The starting design is a 64-residue minibinder built from three helices, and how it sits on its target is unresolved: modelling gives no placement that can be trusted, so none of its contacts can be named with confidence. The target is the protein component of ribonuclease P from Adlercreutzia, possibly one domain of the full chain. In bacteria, this protein assists the RNA subunit that trims precursor tRNAs. Every structure and every binding outcome described here is a computed prediction; nothing was measured.

Target sequence: METIKSNAEISKIFKEGKKSSNKYITVIIFPKNLEELSLNADFEHGLNGRVAFIAGRKNGNACWRNRAKRRLRELTKQFNGPWSGYDVLLVAKHSLTEANYSKVSSTIKNTLQELGLVEPGAE

Starting design: DEEEDERAEKILTRLATEAVRRYLALLASGAEGEELEEAFKEALQYMKIYADFMGGDSFLAFLA

Computed backbone of the complex, before any changes:
Amino acid sequence: METIKSNAEISKIFKEGKKSSNKYITVIIFPKNLEELSLNADFEHGLNGRVAFIAGRKNGNACWRNRAKRRLRELTKQFNGPWSGYDVLLVAKHSLTEANYSKVSSTIKNTLQELGLVEPGAE
Amino acid sequence: DEEEDERAEKILTRLATEAVRRYLALLASGAEGEELEEAFKEALQYMKIYADFMGGDSFLAFLA
């Protein structure tokens, strides 16, 4: 799973990305820059999605942060992420680790469908 | 990765601060209408994301 490493890229996603939130996470998506990608010989790799899992230090201790990021990785895999053509930030809220997985999963699915990352009935 | 979380925090803090400063500058200049409303919405959006990142209690402490 490729991750977003650059300060400039993360800043651009926060600044320009489309944002949607629920009680468990905030999702920020940004379509990849096709102009930059056209300058590279490996165009297909440039379209690969990237995802970052963010768990703030003030929401919980290291144990909570690790648990939150593990759950975000599991949800990303469940919903076929990383999503081609997009850079995505997933910001954990404290409640992400407190509810059962099924409830979290269905709520996050709705948020991802709202953003166009998940098709209805694509099970 | 703790470095990634720290990086995100610094970026959000900067963006939220800049958005609030822009809103306040527009308000102080007597700006009205769409530009002022858009600046307010932008500042509010960053503050909400910042609060989610920092936790609800941390956001209240920041405001105090």

The region of the target considered here mixes two characters. Nonpolar side chains, among them I10, F14, I28, I54 and V91, lie among many basic ones, including K15, R57, K58, R65, K69 and K93. Each variant below is compared with the best design so far, which at the outset is the starting design.

The first variant carries L12V, in helix 1 of the binder. The binder with this replacement should bind the target about as avidly as the best design so far, so L12 stays. Valine is slightly smaller than leucine and just as nonpolar. Neither side chain has a dependable position in the models, so the contacts cannot explain the result.

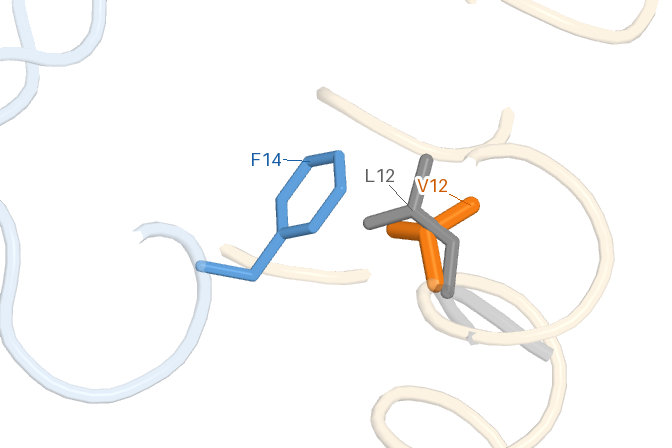
The L12V replacement, with the old side chain in gray, the new one in orange and target residue F14 in blue. Here and below, any dashes link polar atoms that lie close in one sampled model; the text goes by what most predictions agree on, which may be fewer bonds.

The next variant combines L12Y, in helix 1, with Y46F, in helix 2. Introduced into the binder, the pair gives a predicted affinity that is essentially conserved, and neither replacement is kept. L12Y brings in a large aromatic ring with a hydroxyl, while Y46F removes a hydroxyl and keeps the ring. Again no reliable placement emerges before or after, so nothing can be said about either one's separate effect.

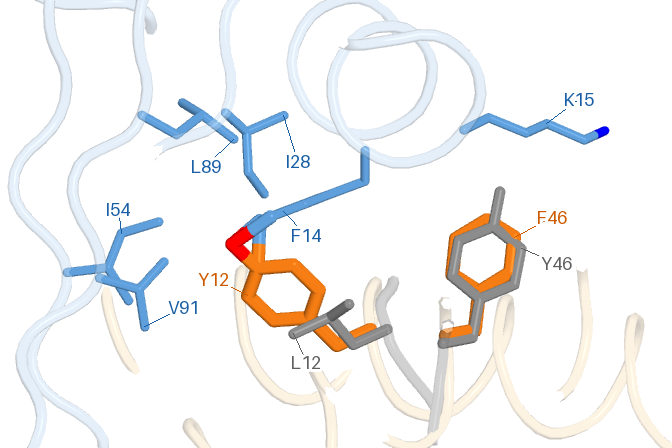
The L12Y and Y46F replacements, with target residues F14, K15, I28, I54, L89 and V91.

Q45S shortens a polar side chain in helix 2. With Q45S in place, the binder is predicted to match the best design so far, and Q45 is retained. The original glutamine has no dependable contact to compare; the new serine only grazes the target's K19. Such a slight touch offers little to build on, which may be why the prediction hardly moves.

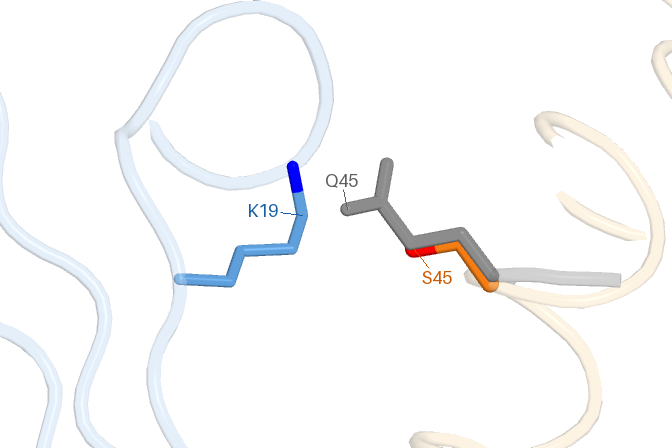
The Q45S replacement, with target residue K19.

F53L exchanges an aromatic side chain for a branched aliphatic one near the end of helix 2. The variant, modelled in complex with the target, is seemingly a stronger binder, and L53 is carried forward. F53 had no trustworthy position. L53 nestles against the target's I54, G56 and V91, while its backbone hydrogen-bonds to N59. A compact nonpolar side chain plausibly suits this largely nonpolar patch.

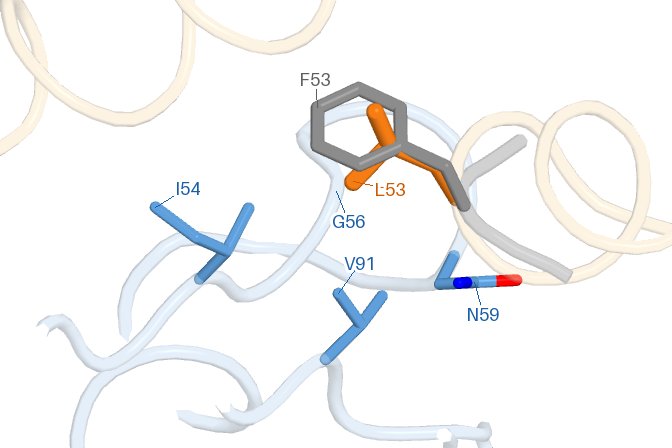
The F53L replacement, with target residues I54, G56, N59 and V91.

E2L, E4I and L15V come together in the next variant. E2 lies in the loop before helix 1; the other two positions are within that helix. The variant is predicted to engage the target about as strongly as the best design so far, and none of the three is adopted. E2 had formed a salt bridge with the target's R65, whereas L2 rests on R57. E4 had lain against I54; the binder's I4 makes only light contact with the target's I4, I10, F53 and K69. L15 had covered F14 and K15, but V15 reaches only K15. Elsewhere, E18 gains a salt bridge with K15, and the side chain of Y46 hydrogen-bonds to K15's backbone. Gains and losses may offset one another, but the combination does not show which replacement matters.

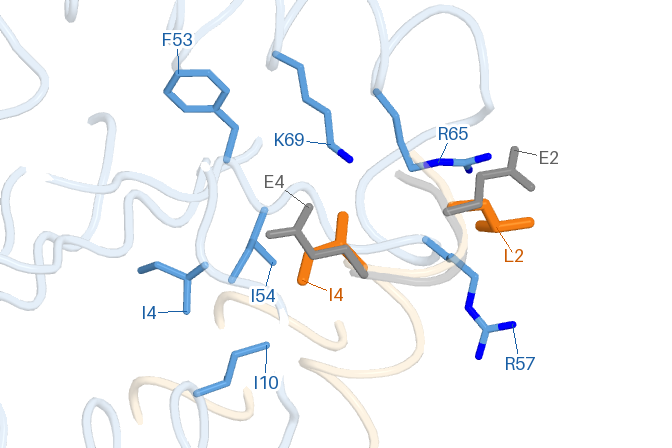
The E2L and E4I replacements, with target residues I4, I10, F53, I54, R57, R65 and K69.

Y46F now appears alone, in helix 2. Were the binder to take on this replacement, the expected result would be no real change in binding, and Y46 remains. The tyrosine only brushes the target's F14 and K15; the phenylalanine settles more fully against both. Removing the hydroxyl therefore improves the modelled contact without improving the predicted binding, and the contacts do not say why.

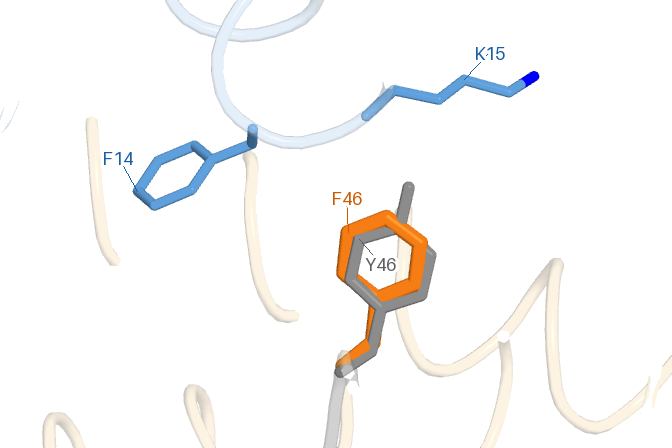
The Y46F replacement, with target residues F14 and K15.

E4I, at the start of helix 1, is next tried by itself. The binder with E4I should bind the target more avidly than the best design so far, according to the prediction, and I4 is carried forward. The glutamate lay against the target's I54, while the isoleucine packs against I10. A likely reason is polarity: a nonpolar side chain suits these isoleucines better than a charged one.

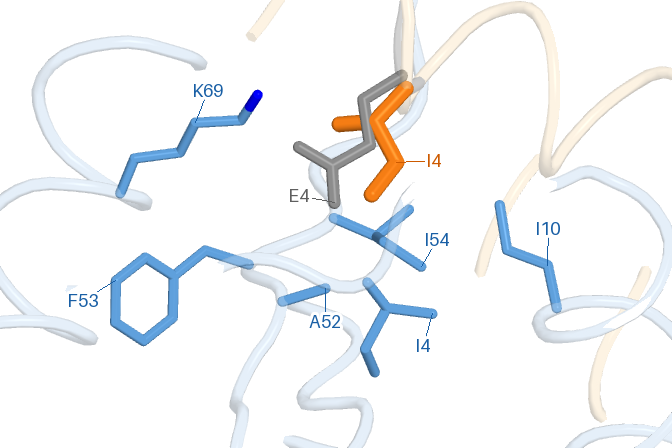
The E4I replacement, with target residues I4, I10, A52, F53, I54 and K69.

The next variant joins E3D, in the loop before helix 1, D5S, near the start of that helix, and D57E, in the loop after helix 2. Introduced together, they give a predicted affinity that is improved, and all three are carried forward. E3 had no steady contact, whereas D3 forms salt bridges with the target's R65 and K69. D5 had a salt bridge with K69 and a side-chain hydrogen bond to the backbone of A55; S5 keeps only the hydrogen bond. D57 had no steady partner, but E57 pairs with K58. Elsewhere, L53 regains its backbone hydrogen bond to N59 and its contact with V91 but leaves G56, D1 loses a backbone hydrogen bond to K69, and E9 no longer lies against R57. The new charge pairs may help, though the gain cannot be assigned to any one replacement.

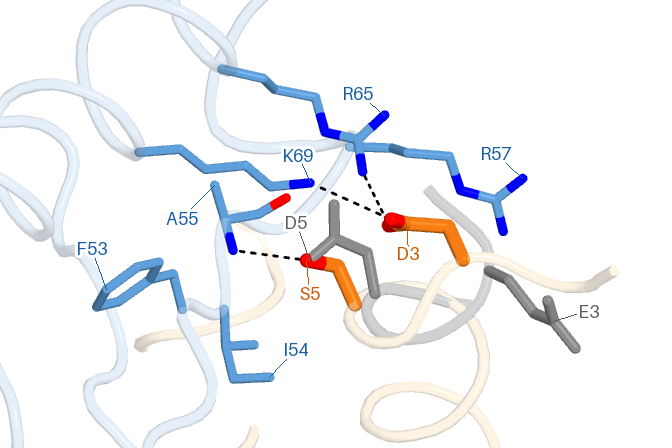
The E3D and D5S replacements, with target residues F53, I54, A55, R57, R65 and K69.

M54S replaces a long, flexible nonpolar side chain in helix 2 with a small polar one. With M54S in place, the binder is predicted to perform much like the best design so far, and M54 stays. Both side chains rest against the target's K58. Around them, S5 gains a side-chain hydrogen bond to F53's backbone and G55 a backbone hydrogen bond to N59, while E9 loses its side-chain hydrogen bond to the backbone of R57. The unchanged contact with K58 fits the flat outcome.

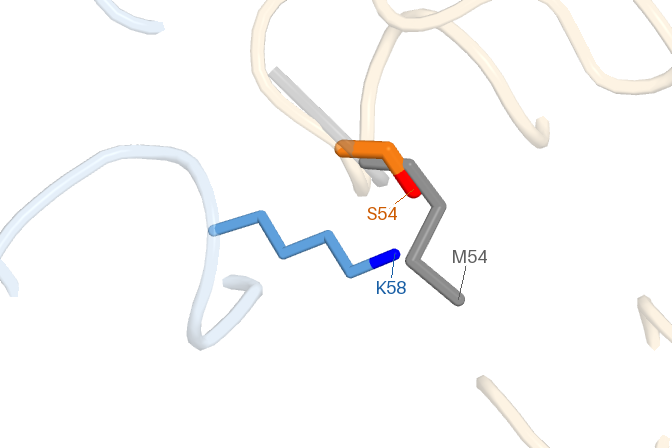
The M54S replacement, with target residue K58.

E9Y substitutes an aromatic side chain for an acidic one in helix 1. The variant, modelled in complex with the target, is seemingly no different as a binder, and E9 is retained. The glutamate's side chain hydrogen-bonds to the backbone of the target's R57; the tyrosine finds no steady partner. Meanwhile Q45 gains a hydrogen bond to K19, which may compensate for the loss.

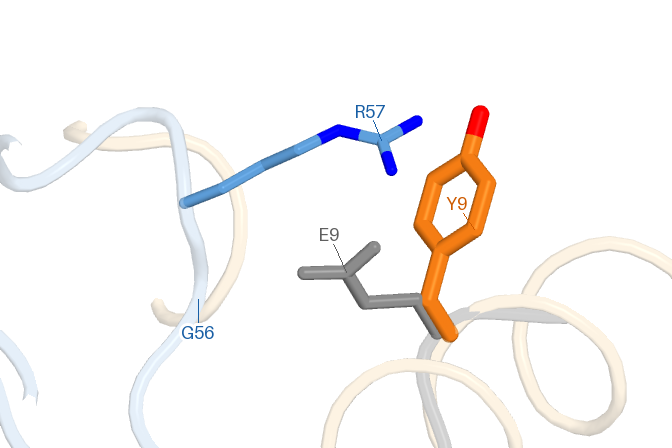
The E9Y replacement, with target residues G56 and R57.

S5P and L15V, both in helix 1, are combined with E57K in the loop after helix 2. The variant is predicted to engage the target far less strongly than the best design so far, and all three are dropped. Before the change, S5's side chain hydrogen-bonded to A55's backbone, L15 covered F14 and K15, and E57 paired with K58. Afterwards no position can be trusted for any of the new side chains. K57 would bring positive charge towards the basic K58, a plausible handicap, but the combination does not reveal how much each replacement contributes.

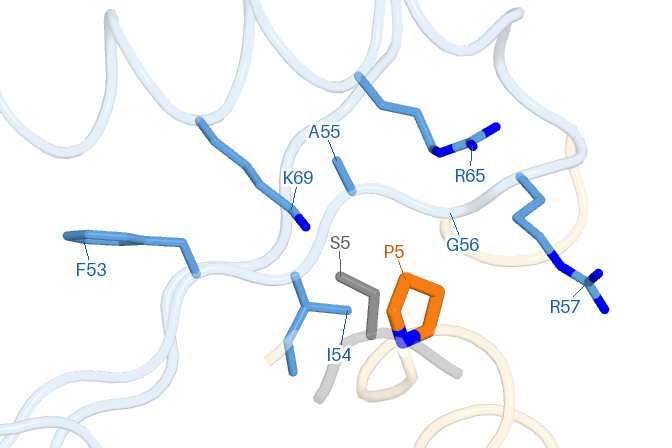
The S5P replacement, with target residues F53, I54, A55, G56, R57, R65 and K69.

D3W places a large aromatic side chain in the loop before helix 1. Were the binder to take on D3W, the expected result would be a loss of binding, and D3 is kept. The aspartate forms salt bridges with the target's R65 and K69. The tryptophan lies across F53, A55, R65 and K69, and the backbones of E2 and I4 gain hydrogen bonds with that of F53. L53 also moves from V91 to G56. Wider contact apparently does not make up for the lost negative charge beside two basic residues.

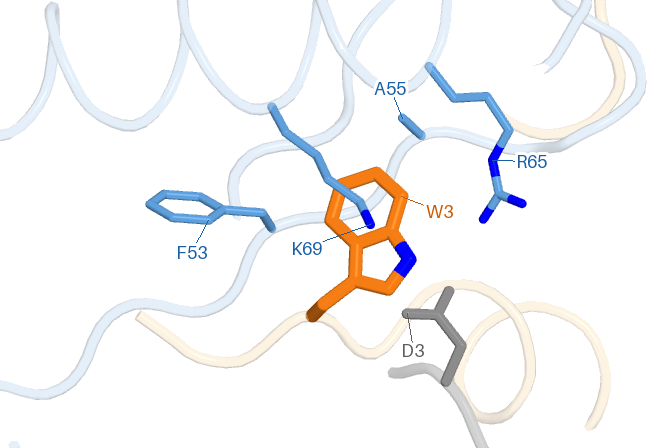
The D3W replacement, with the previous binder laid onto the new pose and target residues F53, A55, R65 and K69.

Y46L removes the aromatic ring from position 46 in helix 2. The binder with Y46L should bind the target more avidly than the best design so far, by this prediction, and L46 is carried forward. The tyrosine leaned on the target's K15, whereas the leucine packs against F14. Nearby, L15 gains contact with S11, and I49 with I28. Since Y46F brought no gain, losing the hydroxyl alone seems insufficient; an aliphatic side chain may simply fit better beside F14.

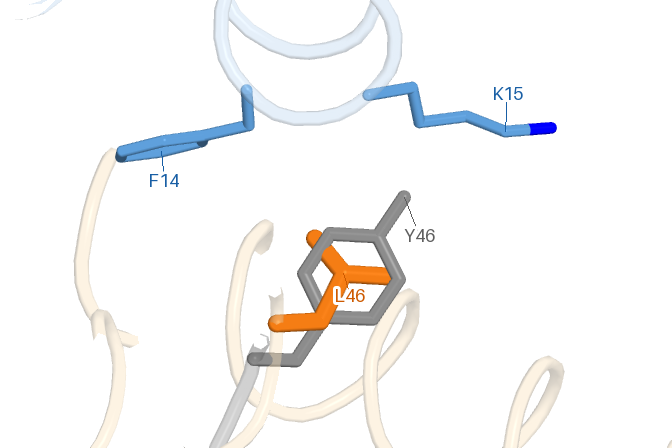
The Y46L replacement, with target residues F14 and K15.

L12I, in helix 1, is paired with G33E, at the helix 2 end of the binder remote from the modelled contacts. Introduced into the binder, the pair gives a predicted affinity that is improved, and both are carried forward. I12 covers the target's F14 just as L12 did, and neither G33 nor E33 has a steady contact. L53 additionally reaches I54. The direct contacts at the two altered positions do not explain the gain, and the credit cannot be divided.

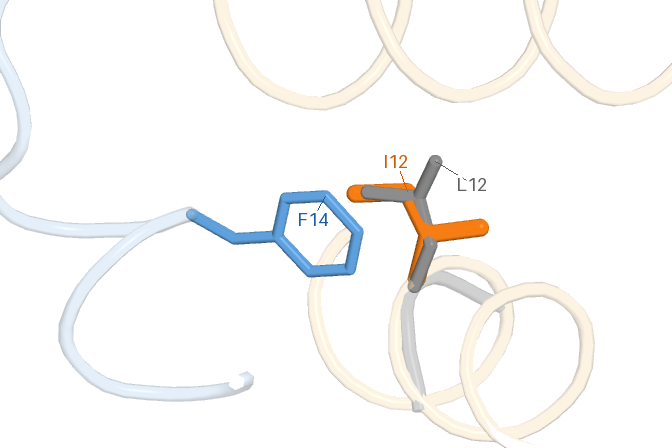
The L12I replacement, with target residue F14.

I49V trims a nonpolar side chain in helix 2. With I49V in place, the binder is predicted to equal the best design so far, and I49 remains. Both side chains pack against the target's F14, K19 and I28. Valine is slightly smaller but equally nonpolar, which is consistent with the level result.

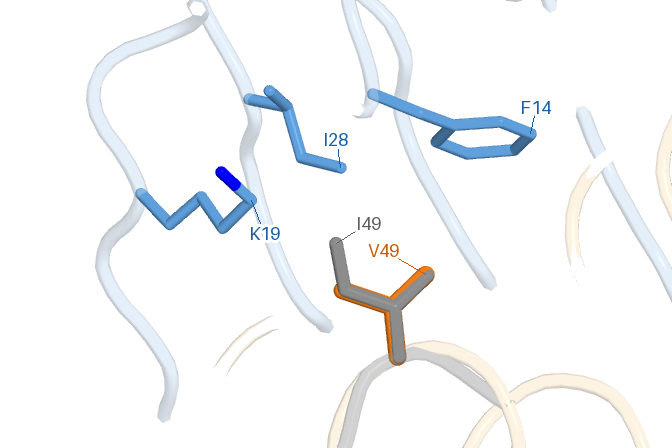
The I49V replacement, with target residues F14, K19 and I28.

M54F puts an aromatic ring at position 54 in helix 2. The variant, modelled in complex with the target, is seemingly no different as a binder, so M54 stays. Phenylalanine keeps the contact with the target's K58 that methionine makes. With M54S also neutral, this position appears tolerant of both size and polarity.

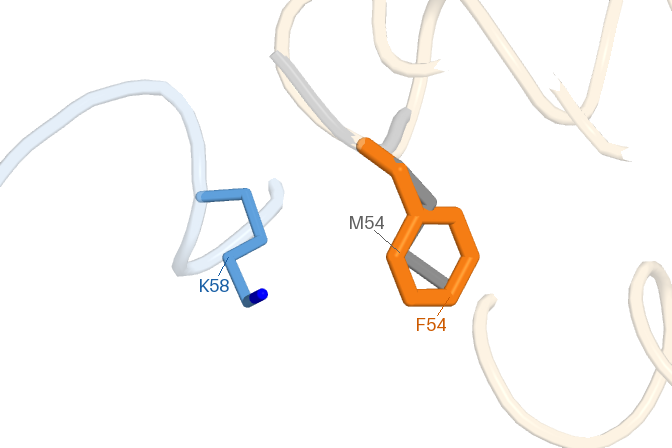
The M54F replacement, with target residue K58.

Q45S returns in the context of the improved binder, again in helix 2. The variant is predicted to engage the target as strongly as the best design so far, and Q45 is retained. Glutamine and serine alike make only marginal contact with the target's K19, so little seems to be at stake in the exchange.

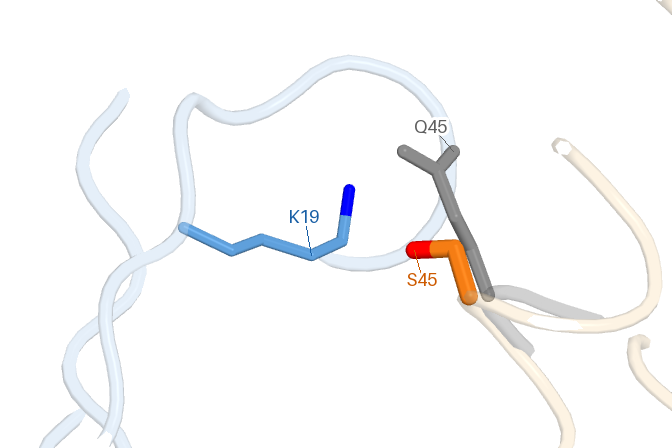
The Q45S replacement, with target residue K19.

L15D, in helix 1, accompanies F59N, in helix 3. Were the binder to take on both, the expected result would be a loss of binding, and neither is adopted. L15 packs against the target's S11, F14 and K15. D15 still touches F14 and K15 and gains a hydrogen bond to S11, while position 59 has no steady contact either way. Elsewhere, Q45 gains contact with K19 and L46 with K15, but D3 loses its salt bridge with R65, S5 its contact with I54 and A8 its contact with F14. A charged group beside aromatic F14 is a plausible drawback, though F59N may also contribute.

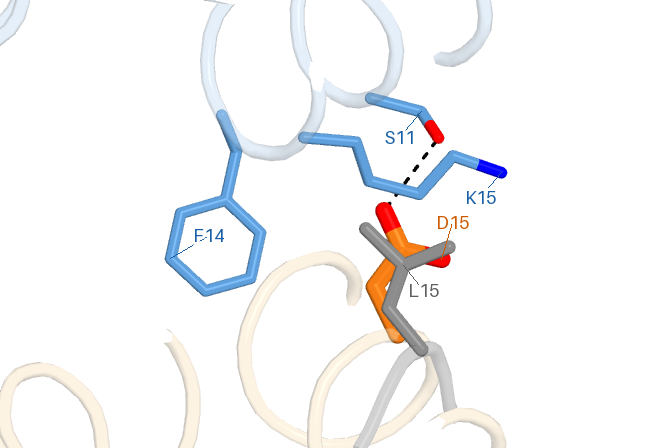
The L15D replacement, with target residues S11, F14 and K15.

The overall best is therefore the design carrying E3D, E4I, D5S, L12I, G33E, Y46L, F53L and D57E. It is predicted to bind far better than the starting design, and its modelled interface is confident.

Final design: DEDISERAEKIITRLATEAVRRYLALLASGAEEEELEEAFKEALQLMKIYADLMGGESFLAFLA

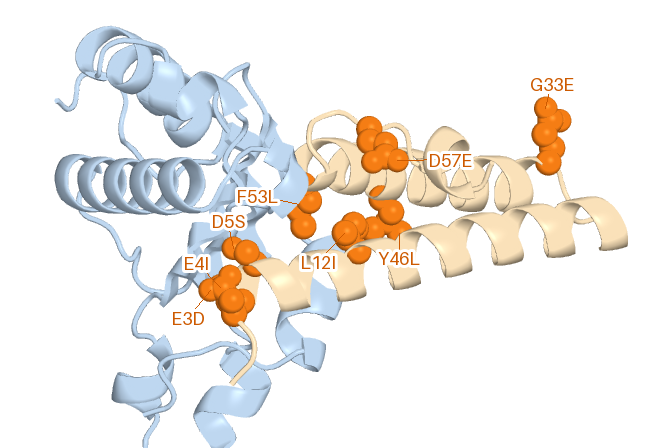
The whole final complex, with the target in pale blue, the binder in pale orange and the side chains that differ from the start as orange spheres.

The predictions favor a binder that answers both characters of this surface. Its nonpolar core comes from helices 1 and 2: I11, I12, L15, L46 and I49 gather around the target's F14, with I4 on I10 and L53 on I54 and V91. These positions call for nonpolar side chains, and at 46 and 53 the aliphatic leucine is preferred to the aromatic residues it replaced. Valine serves about as well as isoleucine at 49.

Around that core, acidic side chains meet basic ones: D3 faces R65 and K69, E6 and E9 face R57, D52 faces K93, and E57 faces K58. The evidence is firmest at position 3, where tryptophan in place of aspartate is predicted to weaken binding. E9 looks less critical, since tyrosine there costs nothing noticeable. S5 contributes a side-chain hydrogen bond to A55's backbone, while positions 45 and 54 tolerate the changes tried.

The predictions advise against giving up the acidic side chain at position 3. They also urge caution with a charge at position 15, and with proline at 5 or lysine at 57, although those warnings come from combined replacements and cannot be pinned on any one of them.